Side-chain swaps in a minibinder against a DUF4180 protein

The target is a DUF4180 domain-containing protein from Pseudomonadota, possibly a single domain of it. Its site combines helical surface with neighbouring loops and strands, and mixes nonpolar and charged side chains.

Target sequence: MRILCRSNTGASLPESARCLGETDRTEFAPLKVGDEYIVYGLMFRFSRVDFLVCPDGMAPYWMPSNLFAIADSGLPAWQICLTGQVRDYQALMGAFGITAFIGYDALVNDYQHYVGILERDPVQLQKFFAAKHSVDQWQNARSVDGLS

Starting binder, 66 residues: NDFSEEESKEIIEHIKKNFPEITDEELKFFYKKGMEVIKKNKDPLDIPYAEILVFHMYAKWKLAQQ

In silico complex, binder last:
Amino acid sequence: MRILCRSNTGASLPESARCLGETDRTEFAPLKVGDEYIVYGLMFRFSRVDFLVCPDGMAPYWMPSNLFAIADSGLPAWQICLTGQVRDYQALMGAFGITAFIGYDALVNDYQHYVGILERDPVQLQKFFAAKHSVDQWQNARSVDGLS
Amino acid sequence: NDFSEEESKEIIEHIKKNFPEITDEELKFFYKKGMEVIKKNKDPLDIPYAEILVFHMYAKWKLAQQ
């Protein structure tokens, strides 16, 4: 999936999508309006979808999908986690309204990986960048062939 | 330094609402750990990101106790 950044502030989030207490002053600072990004995972919340992006090439971020237009809606061969059905992920549904993840294996099957990329744990970031490389190759090959 | 007292209260209250068993010592520890991660990695300093980070660090630690 390839997306185009349309906004980088909380002012663009409708009230119903402000599920994390975002305000008009919330900044999504790594994002640049007008830039395109590759999506490395999806997080489904009760009120919105978040995209996993790596906008500066150094750190992954979960960003509200409301900030973007979809340029290429295609997904790799990813897996799904229904958080209510997986013990390790069940706390996320109650606390943040997170109902599902779609993404590469470690993202959806290894809760310690999900948390580790938020913590910037070096081992977990290495796993993220390995997955990122595979998704980037898939997405770039798709851009050449997907025009057909 | 980084958040106002009011902003810090908001983060703390949200975490306690979702983890009422958390002790003040645990909360102080994980709040400090989360702030260190944000500063070390130059991550955006905002209330939603800090809240998410501290919450997940605590949740991961609690699951490891089981």
């Amino acid at each position: 999936m390839r997306i185009l950044c349309r906004s980088n502030t909380g002012a663009s989030l409708p009230e119903s999508a402000r599920c994390l207490g975002e305000t008009d002053r919330t900044e999504f600072a790594p994002l640049k309006v007008g830039d395109e990004y590759i999506v490395y995972g999806l997080m489904f919340r009760f009120s919105r979808v978040d995209f996993l992006v790596c906008p500066d090439g150094m750190a992954p971020y979960w960003m509200p999908s409301n900030l973007f237009a979809i340029a290429d809606s295609g997904l790799p061969a990813w897996q799904i986690c229904l958080t209510g059905q997986v013990r390790d992920y069940q706390a996320l549904m109650g606390a943040f309204g997170i109902t599902a993840f779609i993404g590469y294996d470690a993202l959806v099957n290894d809760y310690q990986h999900y948390v580790g990329i938020l913590e910037r744990d070096p081992v977990q970031l290495q796993k993220f960048f390995a997955a990122k490389h595979s998704v980037d190759q898939w997405q770039n090959a798709r851009s050449v062939d997907g025009l057909s | 330094n980084d958040f106002s007292e009011e902003e810090s209260k908001e983060i703390i209250e949200h975490i306690k609402k979702n983890f009422p068993e958390i002790t003040d010592e645990e909360l102080k520890f994980f709040y400090k750990k989360g702030m260190e991660v944000i500063k070390k990695n130059k991550d955006p300093l905002d209330i939603p990101y800090a809240e998410i980070l501290v919450f997940h660090m605590y949740a991961k630690w609690k699951l490891a106790q089981q």

All structures and outcomes here are computed, and none has been confirmed by experiment. Each variant makes one swap in the template, the best design so far.

The first variant is H14M, in the binder's first helix, where histidine rests against target Phe96. The swap is expected to leave the complex about as stable, and the template stays. Methionine finds no steady partner, which suggests that the histidine contact contributes little.

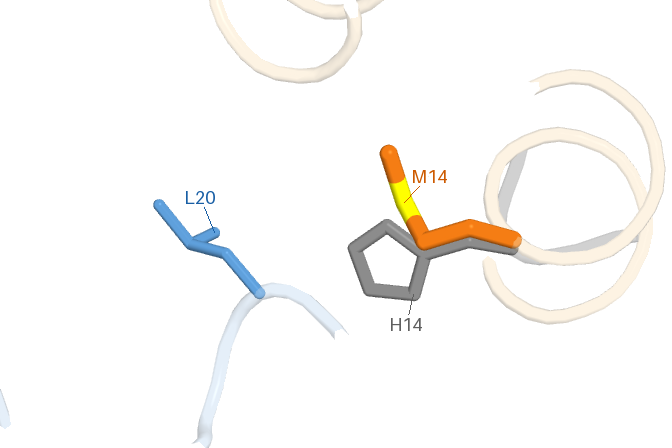
H14M near target Leu20, with the old binder laid onto the new pose, the old side chain gray, the new one orange and the target residue blue. These views use one predicted model apiece and draw its polar contacts as dashes; the discussion ignores those that don't recur across predictions.

F55M replaces a ring in the binder's third helix that lies against target Ala95 and Phe96. The result is a tighter predicted binder, which becomes the template. Met55 keeps Phe96, while binder Phe19 now reaches target Ala95 and Phe96, and binder His14 meets target Gly21. Some other packing is lost, but the flexible side chain may let the binder settle better around this patch.

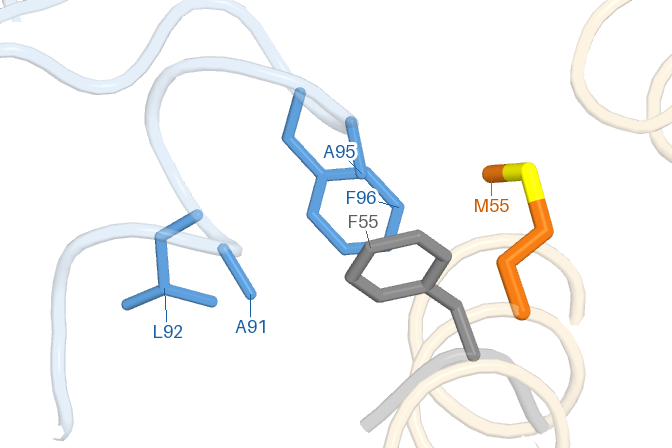
F55M with target Ala91, Leu92, Ala95 and Phe96.

L53G removes a third-helix side chain that touches target Leu118 and Glu119. Carrying it, the binder is predicted to attach far less firmly. No reliable pose emerges, probably because glycine both empties a packed space and loosens the helix.

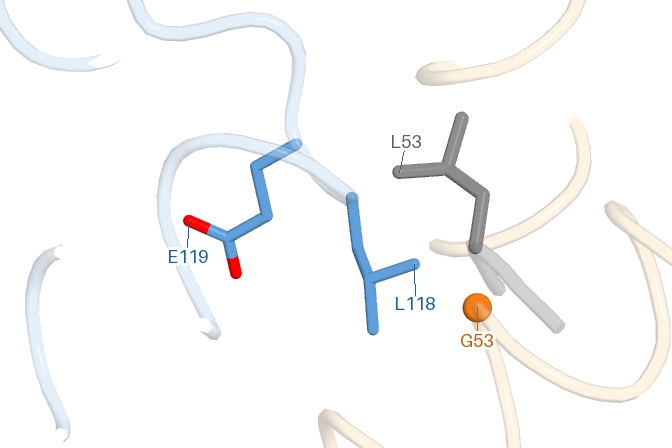
L53G with target Leu118 and Glu119.

One turn along, H56Y changes a histidine that nestles among target Phe96, Tyr114 and Leu118 and hydrogen bonds to Tyr114. This swap is expected to weaken the complex greatly. The binder's placement becomes uncertain, and tyrosine may simply be too long to fit the recess and preserve that bond.

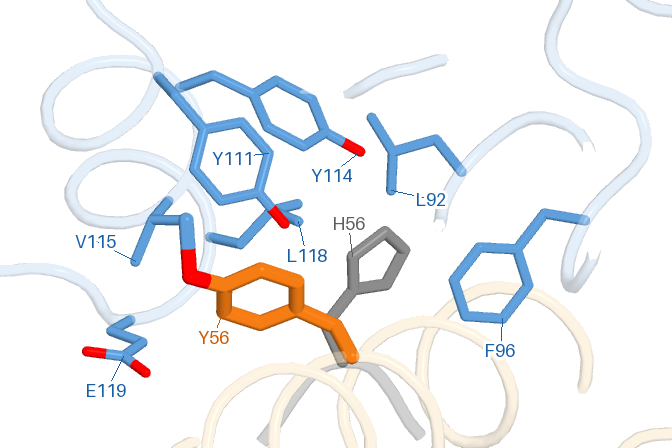
H56Y amid target residues including Phe96, Tyr114 and Leu118.

Y49W alters a tyrosine early in the third helix that leans on target Tyr61 and Arg120 and hydrogen bonds to Arg120 and the Leu118 backbone. The variant is modelled as a looser binder than the template. Its pose is unresolved. Tryptophan is bulkier and lacks the hydroxyl, so it likely cannot reproduce the polar contacts.

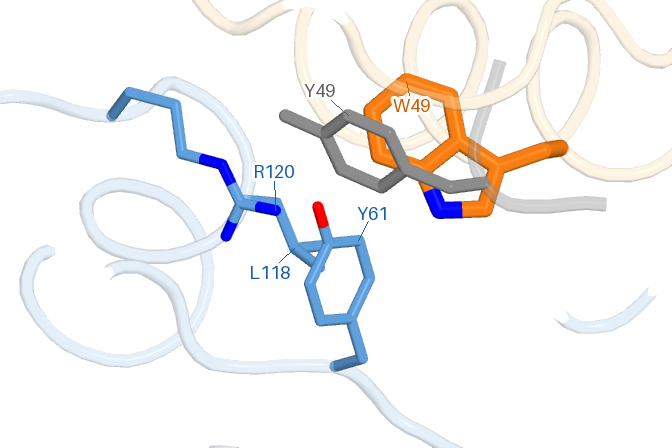
Y49W with target Tyr61, Leu118 and Arg120.

In the second helix, N41E replaces an asparagine that touches target Arg120. The binder is predicted to hold about as firmly, and the swap is not kept. Glu41 forms a salt bridge with Arg120 and a hydrogen bond to target Tyr61, but binder Asp43 loses those same interactions. One carboxylate appears to take over from another without net benefit.

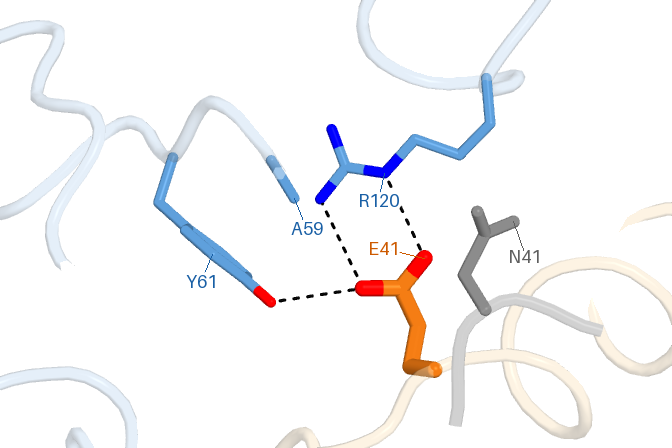
N41E with target Ala59, Tyr61 and Arg120, the old binder laid onto the new pose.

K60Q neutralises a third-helix lysine that lies on target Val115 and forms a salt bridge with Glu119. A much weaker complex is expected. No dependable pose remains, consistent with the charge pair anchoring this end of the helix.

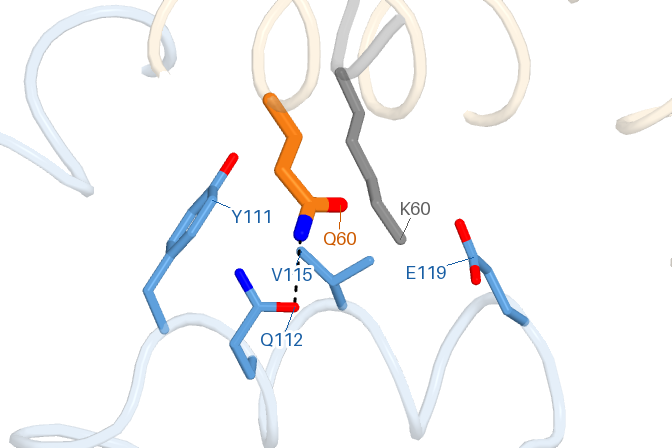
K60Q with target Tyr111, Gln112, Val115 and Glu119.

D46I falls in the loop before the third helix, where aspartate touches target Pro30 and hydrogen bonds to the backbone of target Ala29. The resulting binder is computed to be tighter and becomes the template. Ile46 lies against target Pro30 and Tyr61, and binder His14 gains a hydrogen bond to the target Gly21 backbone. The proline and tyrosine rings plausibly suit a nonpolar neighbour better than a charge.

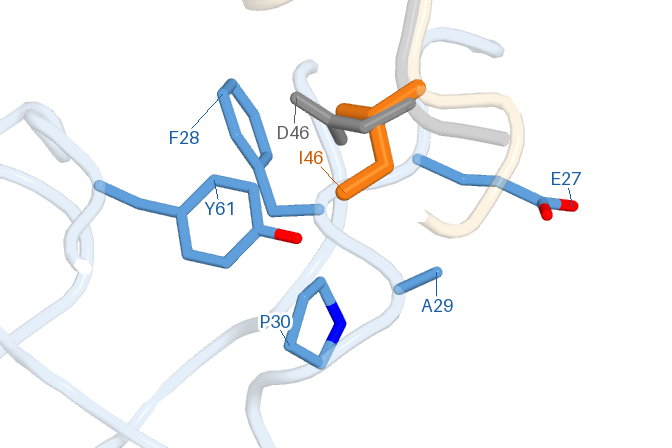
D46I with target Ala29, Pro30, Tyr61 and nearby residues.

In the same loop, D43I removes an aspartate that hydrogen bonds to target Tyr61 and pairs with Arg120. Predicted attachment is about equally firm, so the template stands. Isoleucine only grazes Arg120, while binder Leu53 gains contact with target Leu118. The aspartate's polar links seem dispensable, or are offset by the shifted packing.

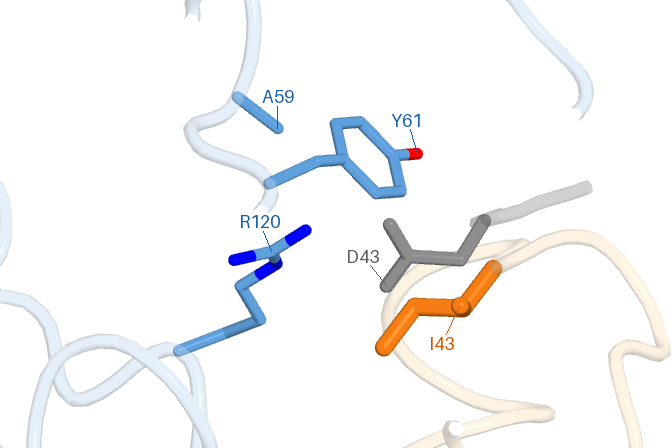
D43I with target Ala59, Tyr61 and Arg120.

D43K reverses the charge of that same partner of target Tyr61 and Arg120. It is expected to weaken the complex severely. Lys43 pairs with target Asp56 and touches Met58 instead, and binder His56 loses its hydrogen bond to target Tyr114. Since isoleucine is tolerated here, the likely trouble is the added positive charge near Arg120, which may shift the binder.

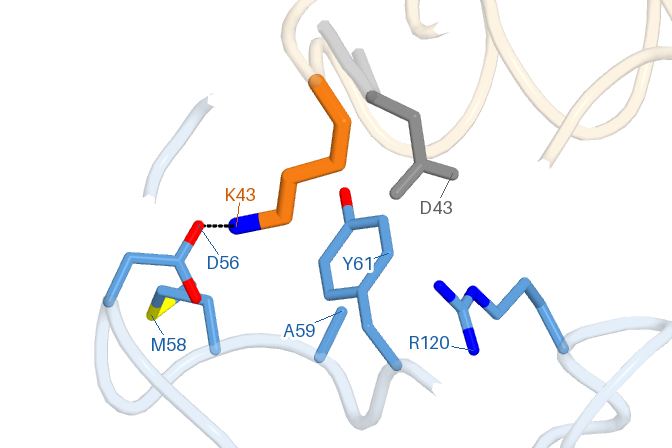
D43K with target Asp56, Met58, Ala59, Tyr61 and Arg120.

E51Q changes a third-helix glutamate that just brushes target Leu20. The variant is modelled as about as tight as the template and is set aside. Glutamine only skims target Leu20 and Gly21, so this position is probably too peripheral for its charge to matter.

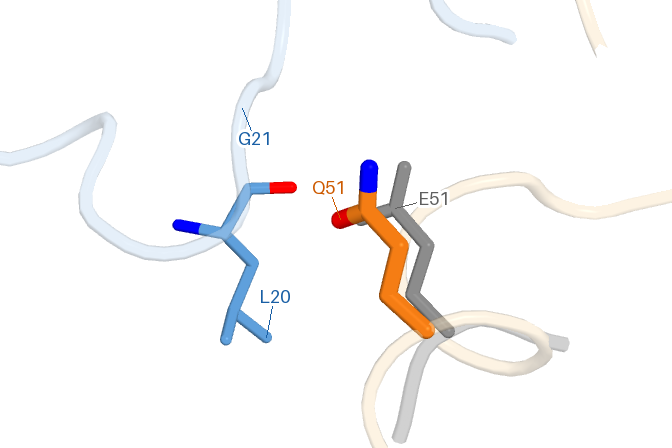
E51Q with target Leu20 and Gly21.

Next door, I52D puts a charge where isoleucine contacts target Leu20 and Leu118. With it, the binder is predicted to attach more firmly, and this becomes the template. Asp52 keeps Leu20 and forms a salt bridge with target Arg45, while binder Tyr49 and Leu53 take up packing against Leu118. The nearby arginine may explain why an acid suits this otherwise greasy spot.

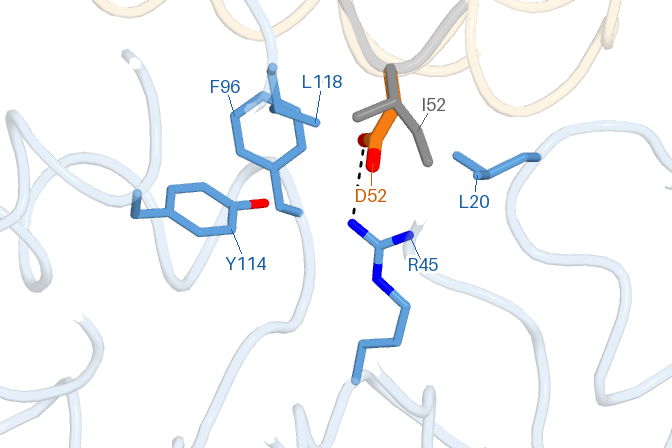
I52D with target Leu20, Arg45, Phe96, Tyr114 and Leu118.

E10R reverses a first-helix charge that scarcely reaches target Gly21 and Thr23. The complex is expected to be essentially as strong, and the template is unchanged. Arginine hydrogen bonds to the Gly21 backbone and rests on Thr23. At this edge, such contacts may only repay the cost of ordering a long side chain.

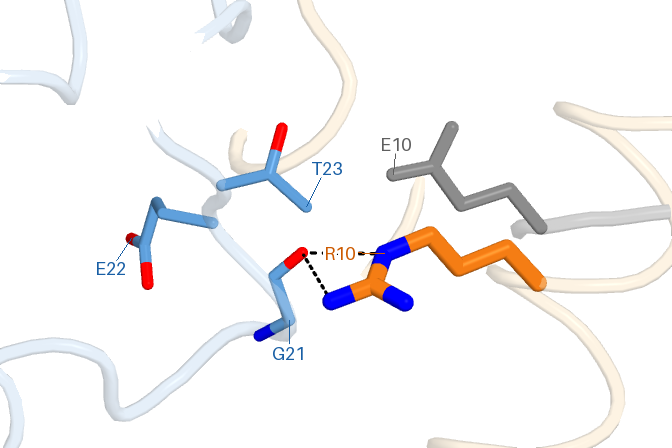
E10R with target Gly21, Glu22 and Thr23.

M57R replaces a third-helix methionine lying against target Glu119. The result is a far looser predicted binder. Arg57 forms a salt bridge with Glu119, but binder Lys60 loses its own. The new charge seems to compete with an existing pair and substitute poorly for it.

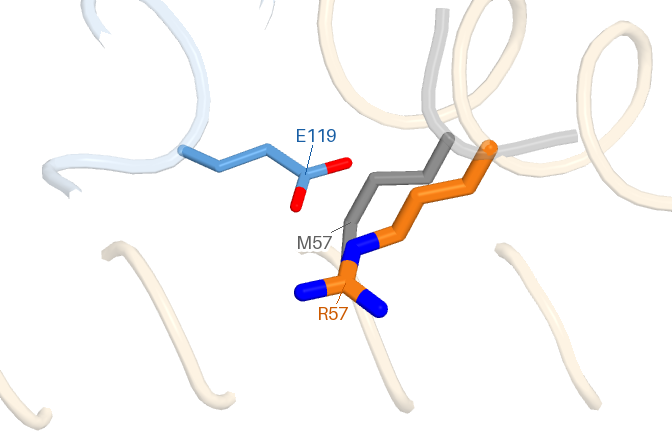
M57R with target Glu119.

P48I sits at the start of the third helix, where proline tucks against target Leu20, Glu22, Thr26 and Phe28. The binder is predicted to hold with similar firmness, and proline stays. Isoleucine retains only Thr26, but binder Leu45 now meets target Phe28 and Tyr61, so rearranged loop packing may compensate.

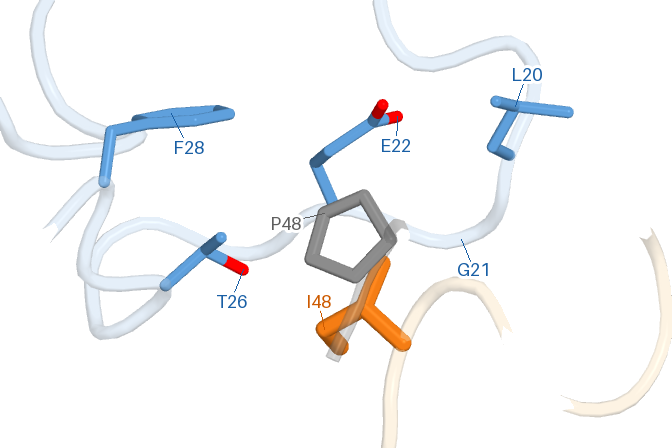
P48I with target Leu20, Gly21, Glu22, Thr26 and Phe28.

Late in the third helix, A59E lengthens a side chain that touches target Phe96. The swap is expected to strengthen the complex and joins the template. Glu59 spans target Ala95 and Phe96, and binder Leu63 gains target Ala91. No salt bridge appears, so the benefit probably comes from the longer side chain's packing.

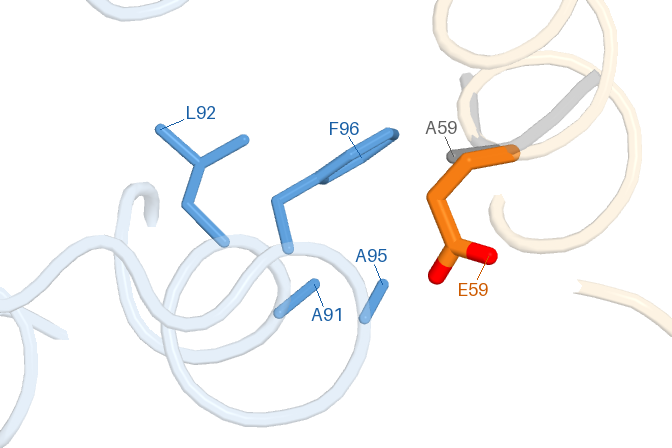
A59E with target Ala91, Leu92, Ala95 and Phe96.

F19P changes the loop after the first helix, where phenylalanine covers target Ala95 and Phe96. This variant is computed to be much looser than the template. It cannot be placed with confidence. Proline removes the aromatic surface and may also distort the loop.

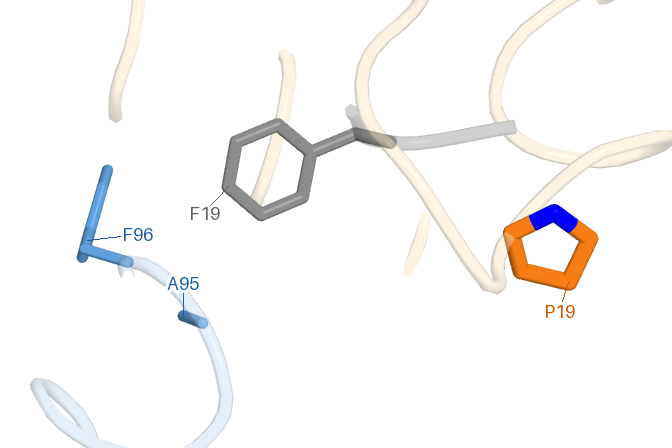
F19P with target Ala95 and Phe96, the variant laid onto the earlier design's pose.

L53V shortens the binder leucine that contacts target Leu118 and Glu119. Carrying valine, the binder is predicted to attach far less firmly. As with glycine, no trustworthy pose results. Both have less reach than leucine and favor a helix less, and either shortcoming could be responsible.

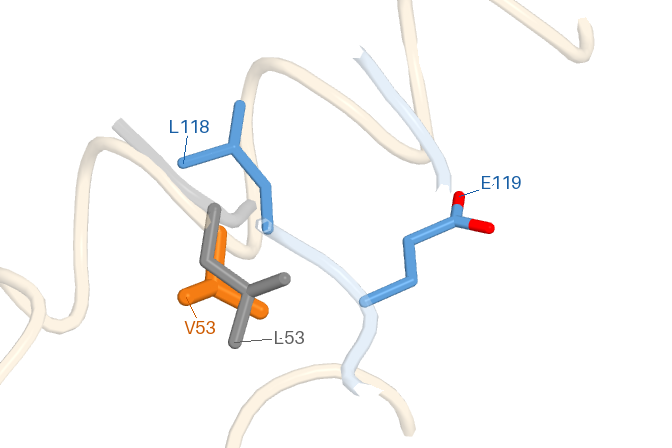
L53V with target Leu118 and Glu119, the variant laid onto the earlier design's pose.

M57K returns to the binder methionine beside target Glu119. It is expected to weaken the complex sharply. The pose is too uncertain to read contacts from, but together with the arginine variant it suggests that positive charge is unwelcome so close to binder Lys60.

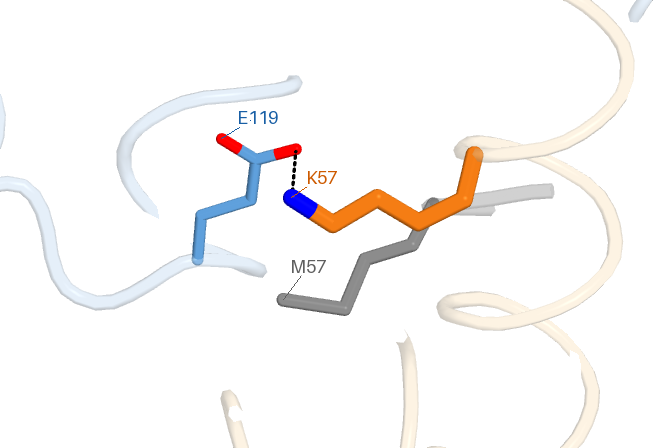
M57K with target Glu119.

The best design overall carries F55M, D46I, I52D and A59E. It has a confidently modelled interface and is predicted to bind far better than the start.

Final sequence: NDFSEEESKEIIEHIKKNFPEITDEELKFFYKKGMEVIKKNKDPLIIPYAEDLVMHMYEKWKLAQQ

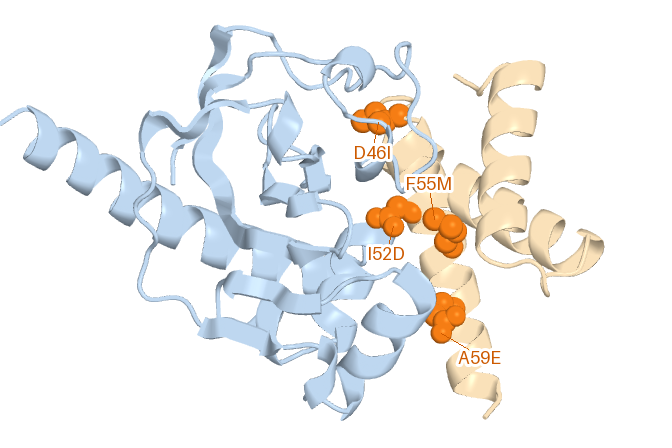
The whole final complex, with the target pale blue, the binder pale orange and the side chains that differ from the start as orange spheres.

The predictions favor a binder whose third helix lies along the target surface from Tyr114 to Arg120. On the binder, that means Tyr49 for hydrogen bonds to target Arg120 and the Leu118 backbone, a full-length leucine at 53, a compact histidine at 56 bonded to target Tyr114, and an uncharged methionine at 57 that leaves Lys60 paired with target Glu119.

Around this core, they favor covering target Ala95 and Phe96 with the binder's aromatic Phe19, flexible Met55 and long Glu59, and meeting target Pro30 and Tyr61 with nonpolar Ile46. Aspartate is preferred to isoleucine at binder position 52, although its salt bridge to target Arg45 is absent from the final model, leaving the reason uncertain. Binder positions 10, 14, 41, 48 and 51 accept the swaps tried without clear gain.

The predictions argue against positive charge at binder positions 43 and 57, larger rings at 49 and 56, shorter side chains at 53, proline at 19 and loss of the charge at 60. They also give no reward for a new salt bridge that merely takes the partner of an existing one.